User: The target is a WD domain, G-beta repeat protein from Ancylostoma.

Target sequence: MYCEFIDDKLLASSSNGFNGYGCEISIWDIRTRKLLRELRGHEGSVPCVAGLTQQVTLKKLLMSVSMDRSIRIWNIEDGGTLLLQRFSAIPE

Starting minibinder: EERIIKLNDDEVITFNYKEEIDPKDKKYKIRLELTLPDGRKIIVYLYIYRKDGKYVLVLDIYNVDDGRRKFYAFRVPVPLLQ

Predicted structure:
Amino acid sequence: MYCEFIDDKLLASSSNGFNGYGCEISIWDIRTRKLLRELRGHEGSVPCVAGLTQQVTLKKLLMSVSMDRSIRIWNIEDGGTLLLQRFSAIPE
Amino acid sequence: EERIIKLNDDEVITFNYKEEIDPKDKKYKIRLELTLPDGRKIIVYLYIYRKDGKYVLVLDIYNVDDGRRKFYAFRVPVPLLQ
Repeated sequence: MYCEFIDDKLLASSSNGFNGYGCEISIWDIRTRKLLRELRGHEGSVPCVAGLTQQVTLKKLLMSVSMDRSIRIWNIEDGGTLLLQRFSAIPE
Repeated sequence: EERIIKLNDDEVITFNYKEEIDPKDKKYKIRLELTLPDGRKIIVYLYIYRKDGKYVLVLDIYNVDDGRRKFYAFRVPVPLLQ
């Protein structure tokens, strides 16, 4: 399980997914410990999530890297993928 | 190469992506550059390589305008197939 504090209110978590399970990113309210939403789209393990705070618009952005060879940038508020970028390979 | 990501009616993020494979080290070096609506720039370096039977991902995030840096290193299980 991998975790990233997005700010003082939100926590993102992900895990080592396999065969389509455990590939979502969960957004949690830190104070209540309740699940707020799931970011779905990755098809492999998501070992890396990082918050990209945008203060001008109050929007919260998250970047994730998956072993499905993709990078996603997410709008945390609606759970939508703003960007999908694939990289060509993973080293052997 | 350069892509526009809309945040709302008036605000966009510009995204630039580069990847480079070092044939000697078999390392993927990935550079992302984001320009925020107010002109602030975030540069992200992602390195992916094999070490000791595992993948290592290094994520290095620079906020150019205030000099803040976030650095992450992850060891990732090998099963790319699953």

All structures and changes in binding here come from calculation, not experiment.

What does Tyr17Met+Leu32Phe+Leu34Phe do to the binder? Tyr17 rests on target Gln85 and Leu32 on Ile71, while Leu34 grazes Leu52 and Ile73.

Expert: Predicted affinity holds steady, so the parent stays. Met17 keeps target Gln85, and both phenylalanines reach Met63, but binder Phe15 loses contacts, perhaps offsetting the added packing.

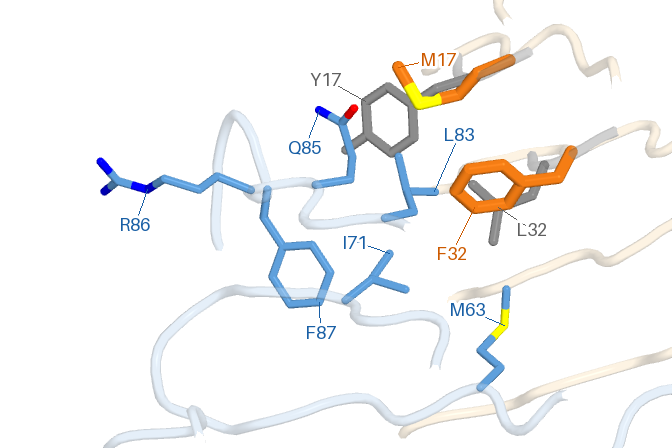
Leu32Phe and Tyr17Met near target Met63, Ile71 and Gln85, with old side chains gray, new ones orange and target residues blue. Throughout, dashed lines are the polar contacts of just the one model drawn; the text follows the consensus of the predictions, so the two can differ.

User: Next is Ile13Phe+Leu36Ala+Arg75Met. Leu36 lies against target Gln54; Ile13 only brushes Leu61, and Arg75 Tyr2.

Expert: The calculation is indifferent. Phe13 settles on target Thr57 and Leu61, Ala36 loses its contact, and Met75 remains marginal. The larger and smaller side chains may balance out.

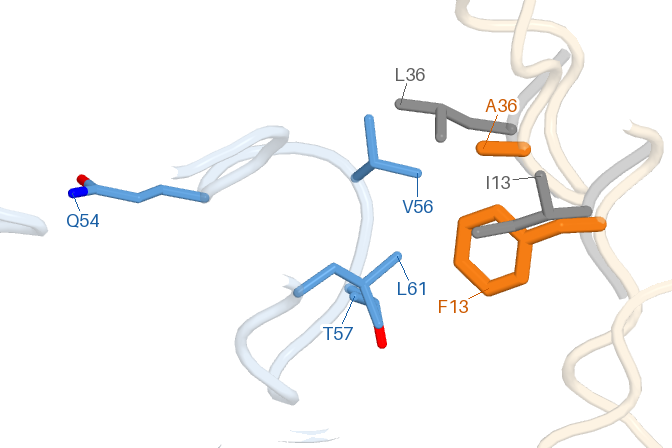
Ile13Phe and Leu36Ala beside target Gln54, Thr57 and Leu61.

User: And Leu46Thr+Tyr55Gly+Gln82Ile? Leu46 touches target Val65, Tyr55 covers Met67 and Ile90, and Gln82 skims Phe18.

Expert: This mutant is a predicted loss. Thr46 meets target Ile71 instead, while Gly55 and Ile82 make only glancing contacts. Removing hydrophobic cover from two strands is the likely cost.

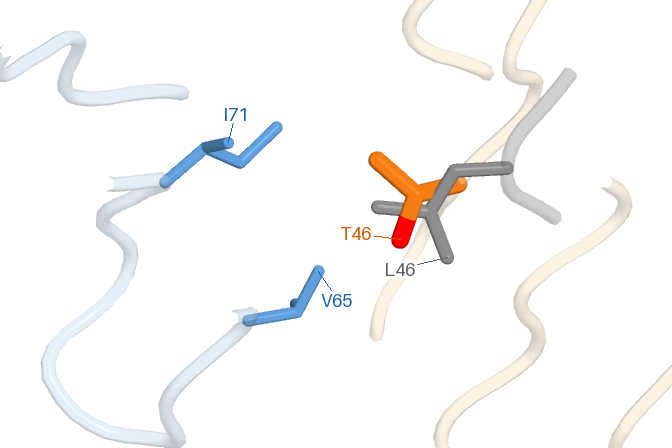
Leu46Thr with target Val65 and Ile71.

User: What about Glu19Ser+Asp38Asn+Leu46Glu+Arg50Lys? Glu19 hydrogen-bonds to target Ser88, Asp38 touches Val56, Leu46 touches Val65, and Arg50 grazes Pro91.

Expert: Predicted affinity falls sharply, and the binder cannot be placed reliably. Burying the charge of Glu46 against a hydrophobic patch is a plausible cause, though it is not tested alone.

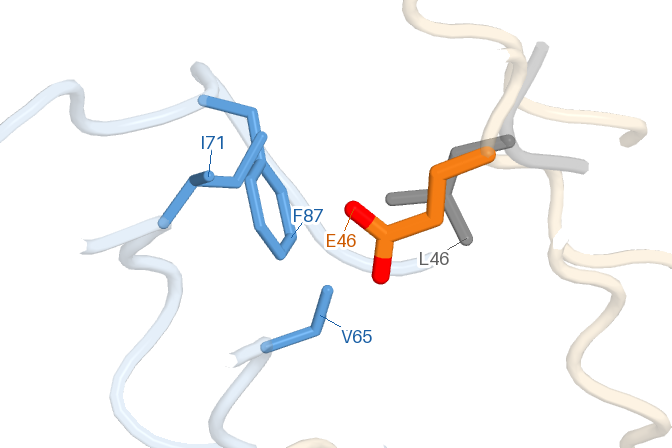
Leu46Glu overlaid on the parent's pose, near target Val65, Ile71 and Phe87.

User: How does Glu11Arg+Leu36Phe+Leu59Ile fare? Glu11 is just within reach of target Thr57, Leu36 meets Gln54, and Leu59 sits on Cys48 and Met63.

Expert: No real change is predicted. Arg11 stays peripheral, Phe36 moves to target Leu61, and Ile59 exchanges Met63 for Val65. These look like even trades.

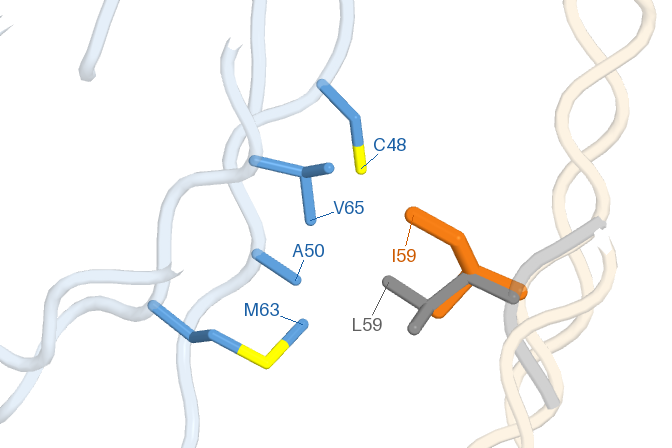
Leu59Ile among target Cys48, Met63 and Val65.

User: Take Leu7His+Ile48Ala+Lys54Asn. Leu7 leans on target Lys59 and Ile48 on Phe87; Lys54 has no lasting partner.

Expert: It comes out level in the calculation. The pose shifts, His7 meets target Leu82, and Ala48 lets go of Phe87. A new salt bridge from binder Glu11 to target Lys59 may compensate.

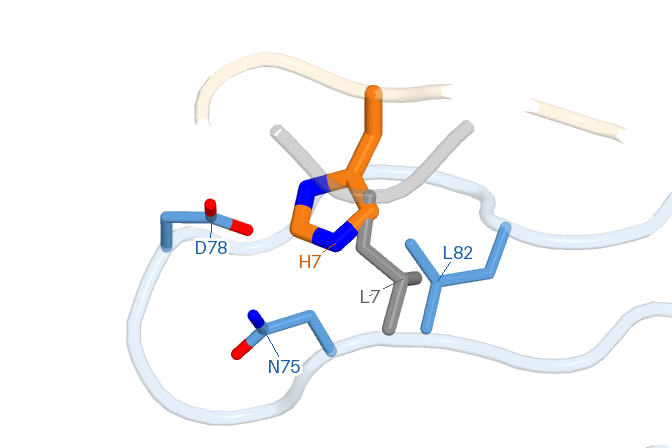
Leu7His near target Asn75, Asp78 and Leu82, with the parent overlaid on the new pose.

User: What of Leu7Ala+Glu19Tyr+Gln82Ala? The old residues contact target Lys59, hydrogen-bond to Ser88 and skim Phe18, respectively.

Expert: The calculation disfavors it. Ala7 touches target Leu82 and Ala82 touches nothing steadily. Tyr19 lies on Phe87 and Ala89, bonding to the latter's backbone, which may not repay the lost Ser88 bonds.

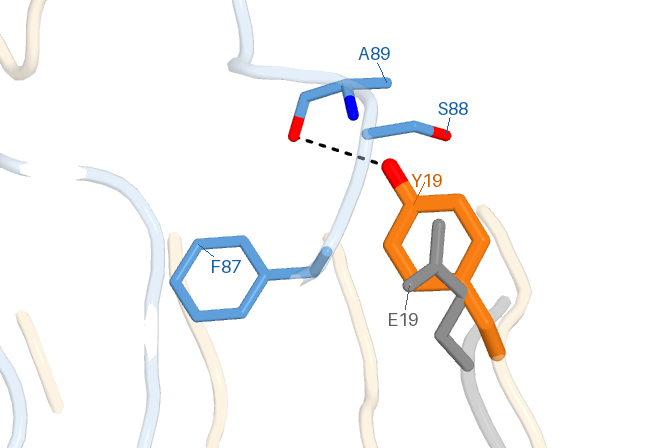
Glu19Tyr beside target Phe87, Ser88 and Ala89.

User: Now Ile5Arg+Lys70Asn+Phe74Ile. Ile5 covers target Leu82 and Leu83, and Phe74 covers Tyr2 and Cys48. Lys70 forms a salt bridge with Glu4 and bonds to the Gly51 backbone.

Expert: Predicted affinity drops, and the pose moves. Ile74 keeps its partners and adds target Pro47, but Arg5 makes only faint contact and Asn70 loses both polar links. Either loss could be responsible.

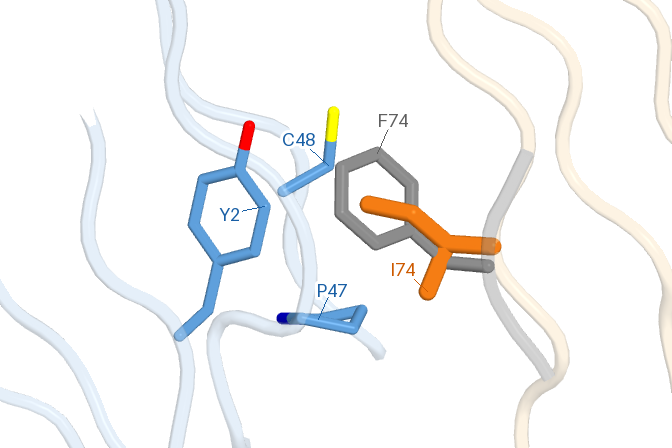
Phe74Ile against target Tyr2, Pro47 and Cys48.

User: And Arg3Lys+Tyr55Met+Leu80Val? Arg3 rests on target Leu83 and hydrogen-bonds to Gln85 and the Leu84 backbone. Tyr55 and Leu80 share Met67 and Ile90.

Expert: Neither gain nor loss is predicted. Lys3 gives up only the backbone bond, and Val80 falls out of reach. Met55 retains both target partners, suggesting that a long hydrophobic side chain can replace the ring.

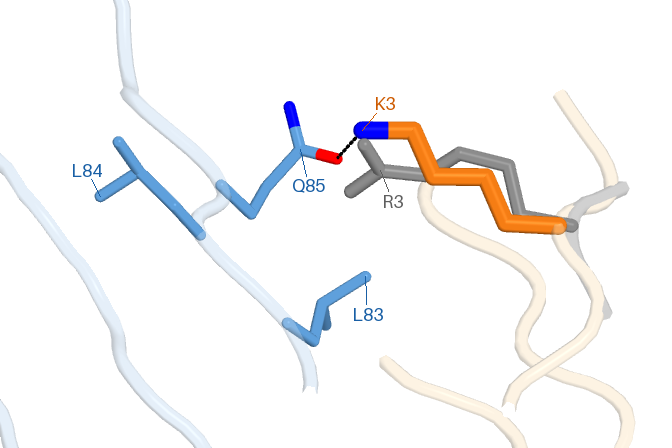
Arg3Lys alongside target Leu83, Leu84 and Gln85.

User: What happens with Leu7His+Asp10Glu+Glu19Gln+Leu80Phe? Leu7 touches target Lys59, Asp10 has no steady partner, Glu19 bonds to Ser88, and Leu80 meets Met67 and Ile90.

Expert: This is a predicted gain and becomes the parent. Phe80 spans target Met67, Arg69, Phe87 and Ile90. His7 meets Leu82, Glu10 stays free, and Gln19 brushes Ser88, while binder Glu11 links to target Lys59 and Asn75. The ring's wider coverage plausibly helps, but no mutation is isolated.

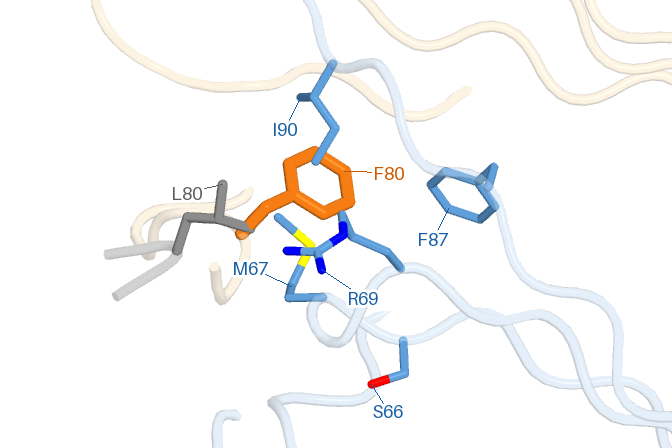
Leu80Phe among target Met67, Arg69, Phe87 and Ile90.

User: On that parent, what does Ile5Phe+Tyr17Phe+Arg40Thr do? Ile5 lies along target Leu82 to Leu84, Tyr17 touches Gln85, and Arg40 touches Gln54 and bonds to the Thr53 backbone.

Expert: Predicted affinity rises, and all three carry forward. Phe5 adds target Thr81, and Phe17 adds Phe87. Thr40 bonds to the Gln55 backbone, while binder Asp38 gains backbone bonds to target Gln55 and Val56. Broader packing and a better-held target loop may both contribute.

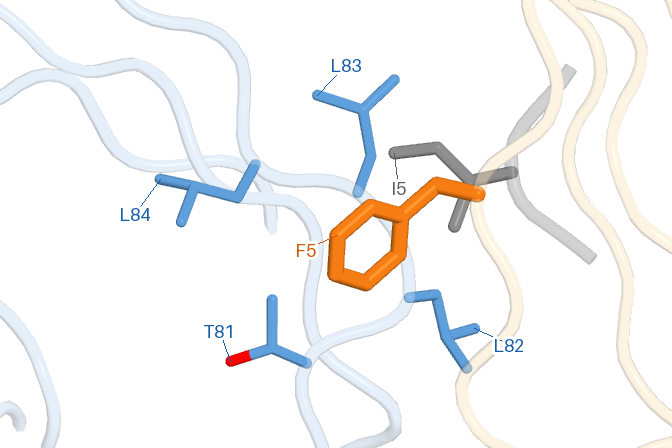
Ile5Phe along target Thr81, Leu82, Leu83 and Leu84.

User: Next comes Gln19Phe+Ile21Met+Leu57Ala. In this parent Gln19 bonds to the target Ser88 backbone, Ile21 is unengaged, and Leu57 grazes Pro47 and Val65.

Expert: A large loss is predicted. None of the new residues holds a target contact, and binder Leu46 leaves target Val65. The Ser88 bond is gone, and Ala57 may leave a cavity.

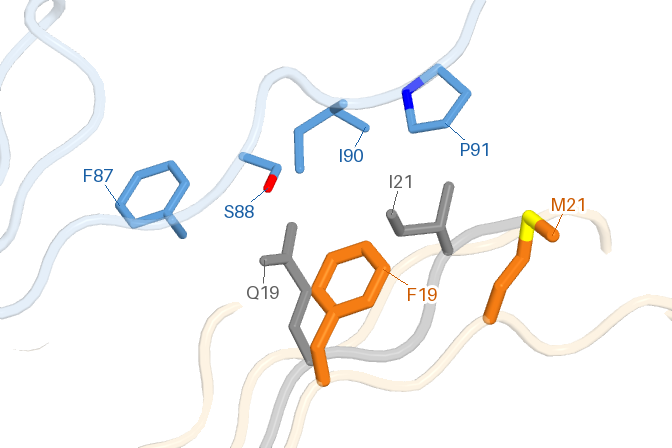
Gln19Phe and Ile21Met near target Phe87, Ser88, Ile90 and Pro91.

User: What about His7Ile+Phe15Met+Val76Tyr+Phe80Leu? His7 bonds to target Asp78 and touches Gly80 and Leu82. Phe15 meets Leu83 and Gln85, Val76 meets Pro47 and Met67, and Phe80 spans Met67, Arg69, Phe87 and Ile90.

Expert: The mutant is disfavored by the calculation. Met15 keeps its partners and Tyr76 adds a bond to target Ser45. However, Ile7 loses Asp78, and Leu80 loses Phe87 and Ile90, which probably outweighs that bond.

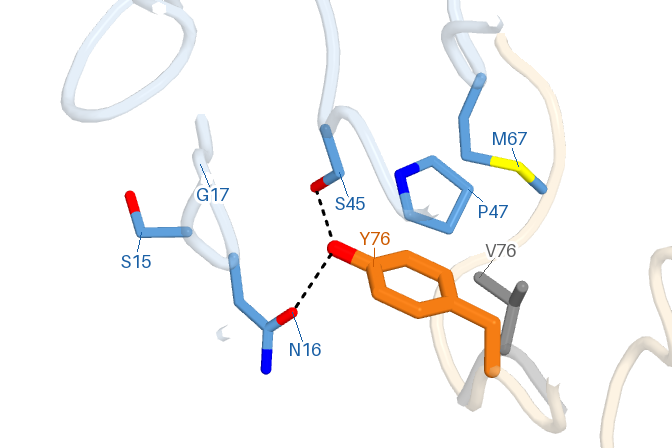
Val76Tyr near target Asn16, Ser45, Pro47 and Met67.

User: And Arg3Glu+Leu34Arg+Leu36Ile+Val44Ile? Arg3 bonds to target Gln85, Leu34 touches Ile73, Leu36 touches Gln54 and Leu61, and Val44 touches Met63.

Expert: The predicted loss is severe, with no dependable binding pose. Arg34 is a likely suspect, since it puts a charge where leucine faces hydrophobic target residues, but the other mutations may contribute.

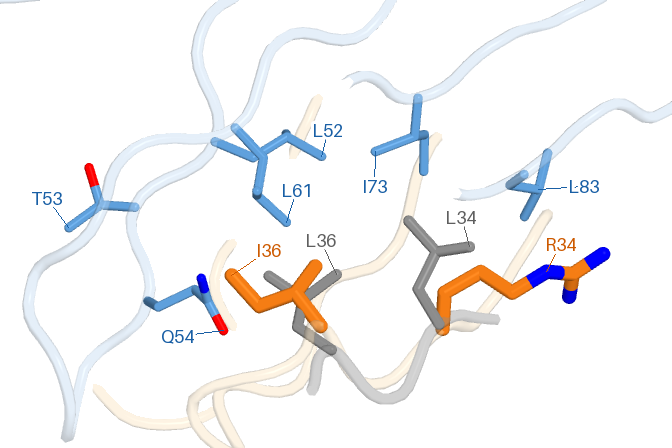
Leu36Ile and Leu34Arg overlaid on the parent's pose, near target Gln54, Leu61 and Ile73.

User: How about Arg3Lys+Leu46Phe+Leu57Asn? Arg3 bonds to target Gln85, Leu46 rests on Val65, and Leu57 brushes Pro47 and Val65.

Expert: Predicted affinity falls. Lys3 loses its bond and Asn57 makes no stable contact. Phe46 reaches target Phe87, but binder Ile48 loses it. Crowding at 46 or polarity at 57 could explain the result.

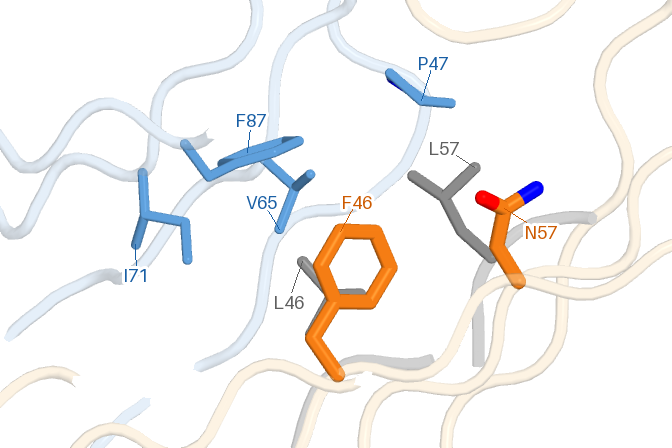
Leu46Phe and Leu57Asn by target Pro47, Val65, Ile71 and Phe87.

User: Consider Glu1Gly+Tyr28Leu+Gln82Asn. Glu1 has no target partner, Tyr28 lies along Ala89 to Pro91 and bonds to the Ala89 backbone, and Gln82 bonds to Arg69 through its own backbone.

Expert: The calculation favors it, making it the new parent. Leu28 sits on target Phe87 and Ile90, Gly1 stays free, and Asn82 only brushes Arg69. Binder Ile21, Leu46 and Leu57 gain target Pro91, Ile71 and Val65, respectively, so the smaller leucine may allow a closer fit.

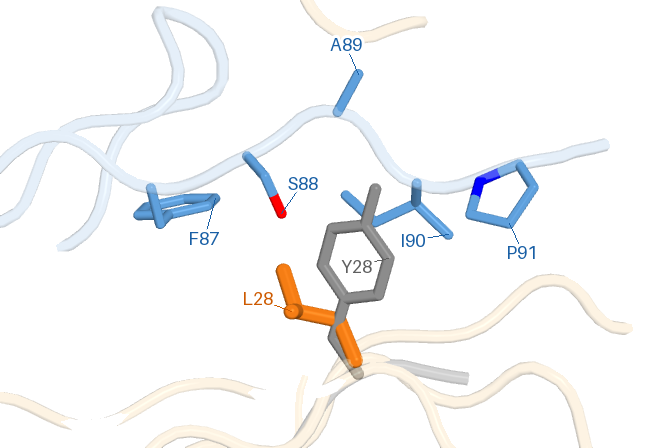
Tyr28Leu beside target Phe87, Ala89, Ile90 and Pro91.

User: What does Ile42Leu+Tyr49Lys+Tyr72Lys do? Ile42 has no steady target contact, Tyr49 grazes Ile90, and Tyr72 bonds to Glu4 and rests on it and Ala50.

Expert: Predicted affinity falls steeply. Leu42 finds target Leu52, but neither lysine engages, and binder Ile48, Tyr55 and Leu57 lose hydrophobic contacts. That spread suggests the whole sheet sits differently.

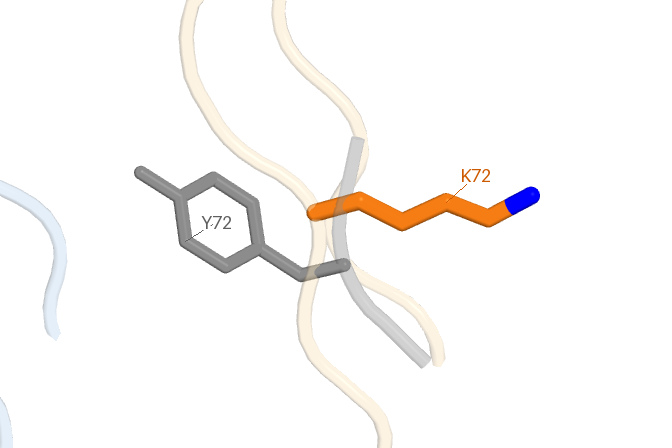
Tyr72Lys, with the parent overlaid on the new pose and no target residue close enough to draw.

User: And Lys27Glu+Ile48Ala+Tyr72Lys? Lys27 is unengaged, Ile48 covers target Phe87 and Ile90, and Tyr72 meets Glu4 and Ala50.

Expert: Predicted affinity is essentially unchanged, so the parent stays. Glu27 skims target Ile90 and Ala48 loses contact. Here Lys72 forms a salt bridge with target Glu4 and touches Cys48 and Ala50, so Tyr72Lys alone seems unlikely to explain the previous loss.

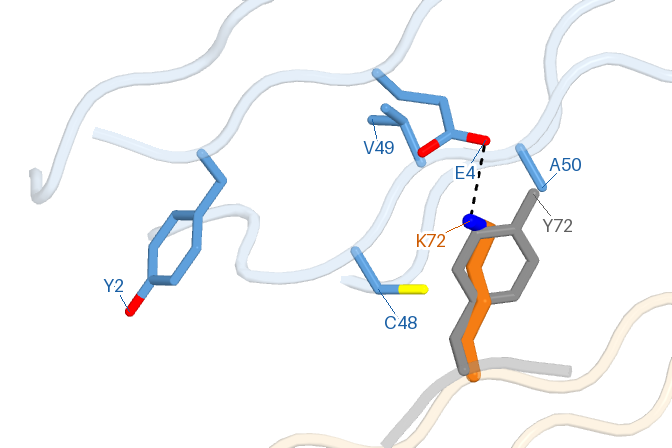
Tyr72Lys with target Glu4, Cys48 and Ala50.

User: Which design is best overall, and what does this target want?

Expert: The best is the parent completed by Glu1Gly+Tyr28Leu+Gln82Asn, which also carries Leu7His+Asp10Glu+Glu19Gln+Leu80Phe and Ile5Phe+Tyr17Phe+Arg40Thr. It shows a large predicted gain over the start, with a confidently modelled interface.

Final sequence: GERIFKHNDEEVITFNFKQEIDPKDKKLKIRLELTLPDGTKIIVYLYIYRKDGKYVLVLDIYNVDDGRRKFYAFRVPVPFLN

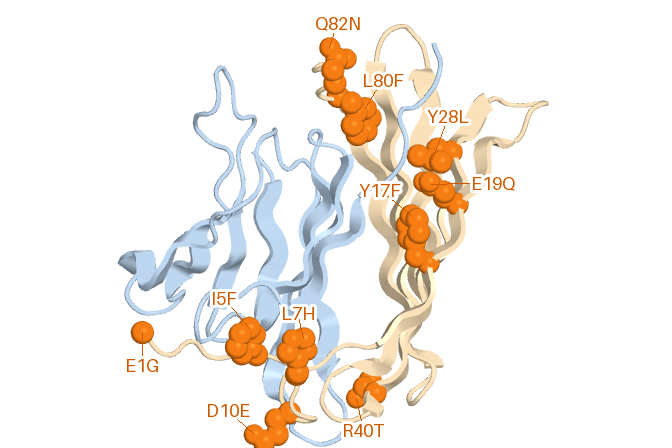
The final complex, with the target pale blue, the binder pale orange and side chains that differ from the start as orange spheres.

The predictions favor a broad hydrophobic sheet, though the mutations come in groups and individual roles are inferred. Binder Leu34, Val44, Leu46, Leu57 and Leu59 cover target Ile73, Met63, Ile71, Val65 and Cys48, where medium aliphatic side chains fit. Binder Phe17, Leu28 and Phe80 gather around target Phe87, and hydrophobic bulk at binder 55 and 80 covers target Ile90.

At the rim, the predictions favor polar partners: binder Lys70 and Tyr72 for target Glu4, Gln19 for Ser88, and Asp38 and Thr40 for the backbone around Gln55. Binder positions 36 and 48 appear more forgiving.

Judging by the disfavored mutants, avoid charge at binder 5, 34 or 46, small or polar residues at 46 or 57, glycine at 55, aromatic rings at 19 or 46, and losing the lysine at 70.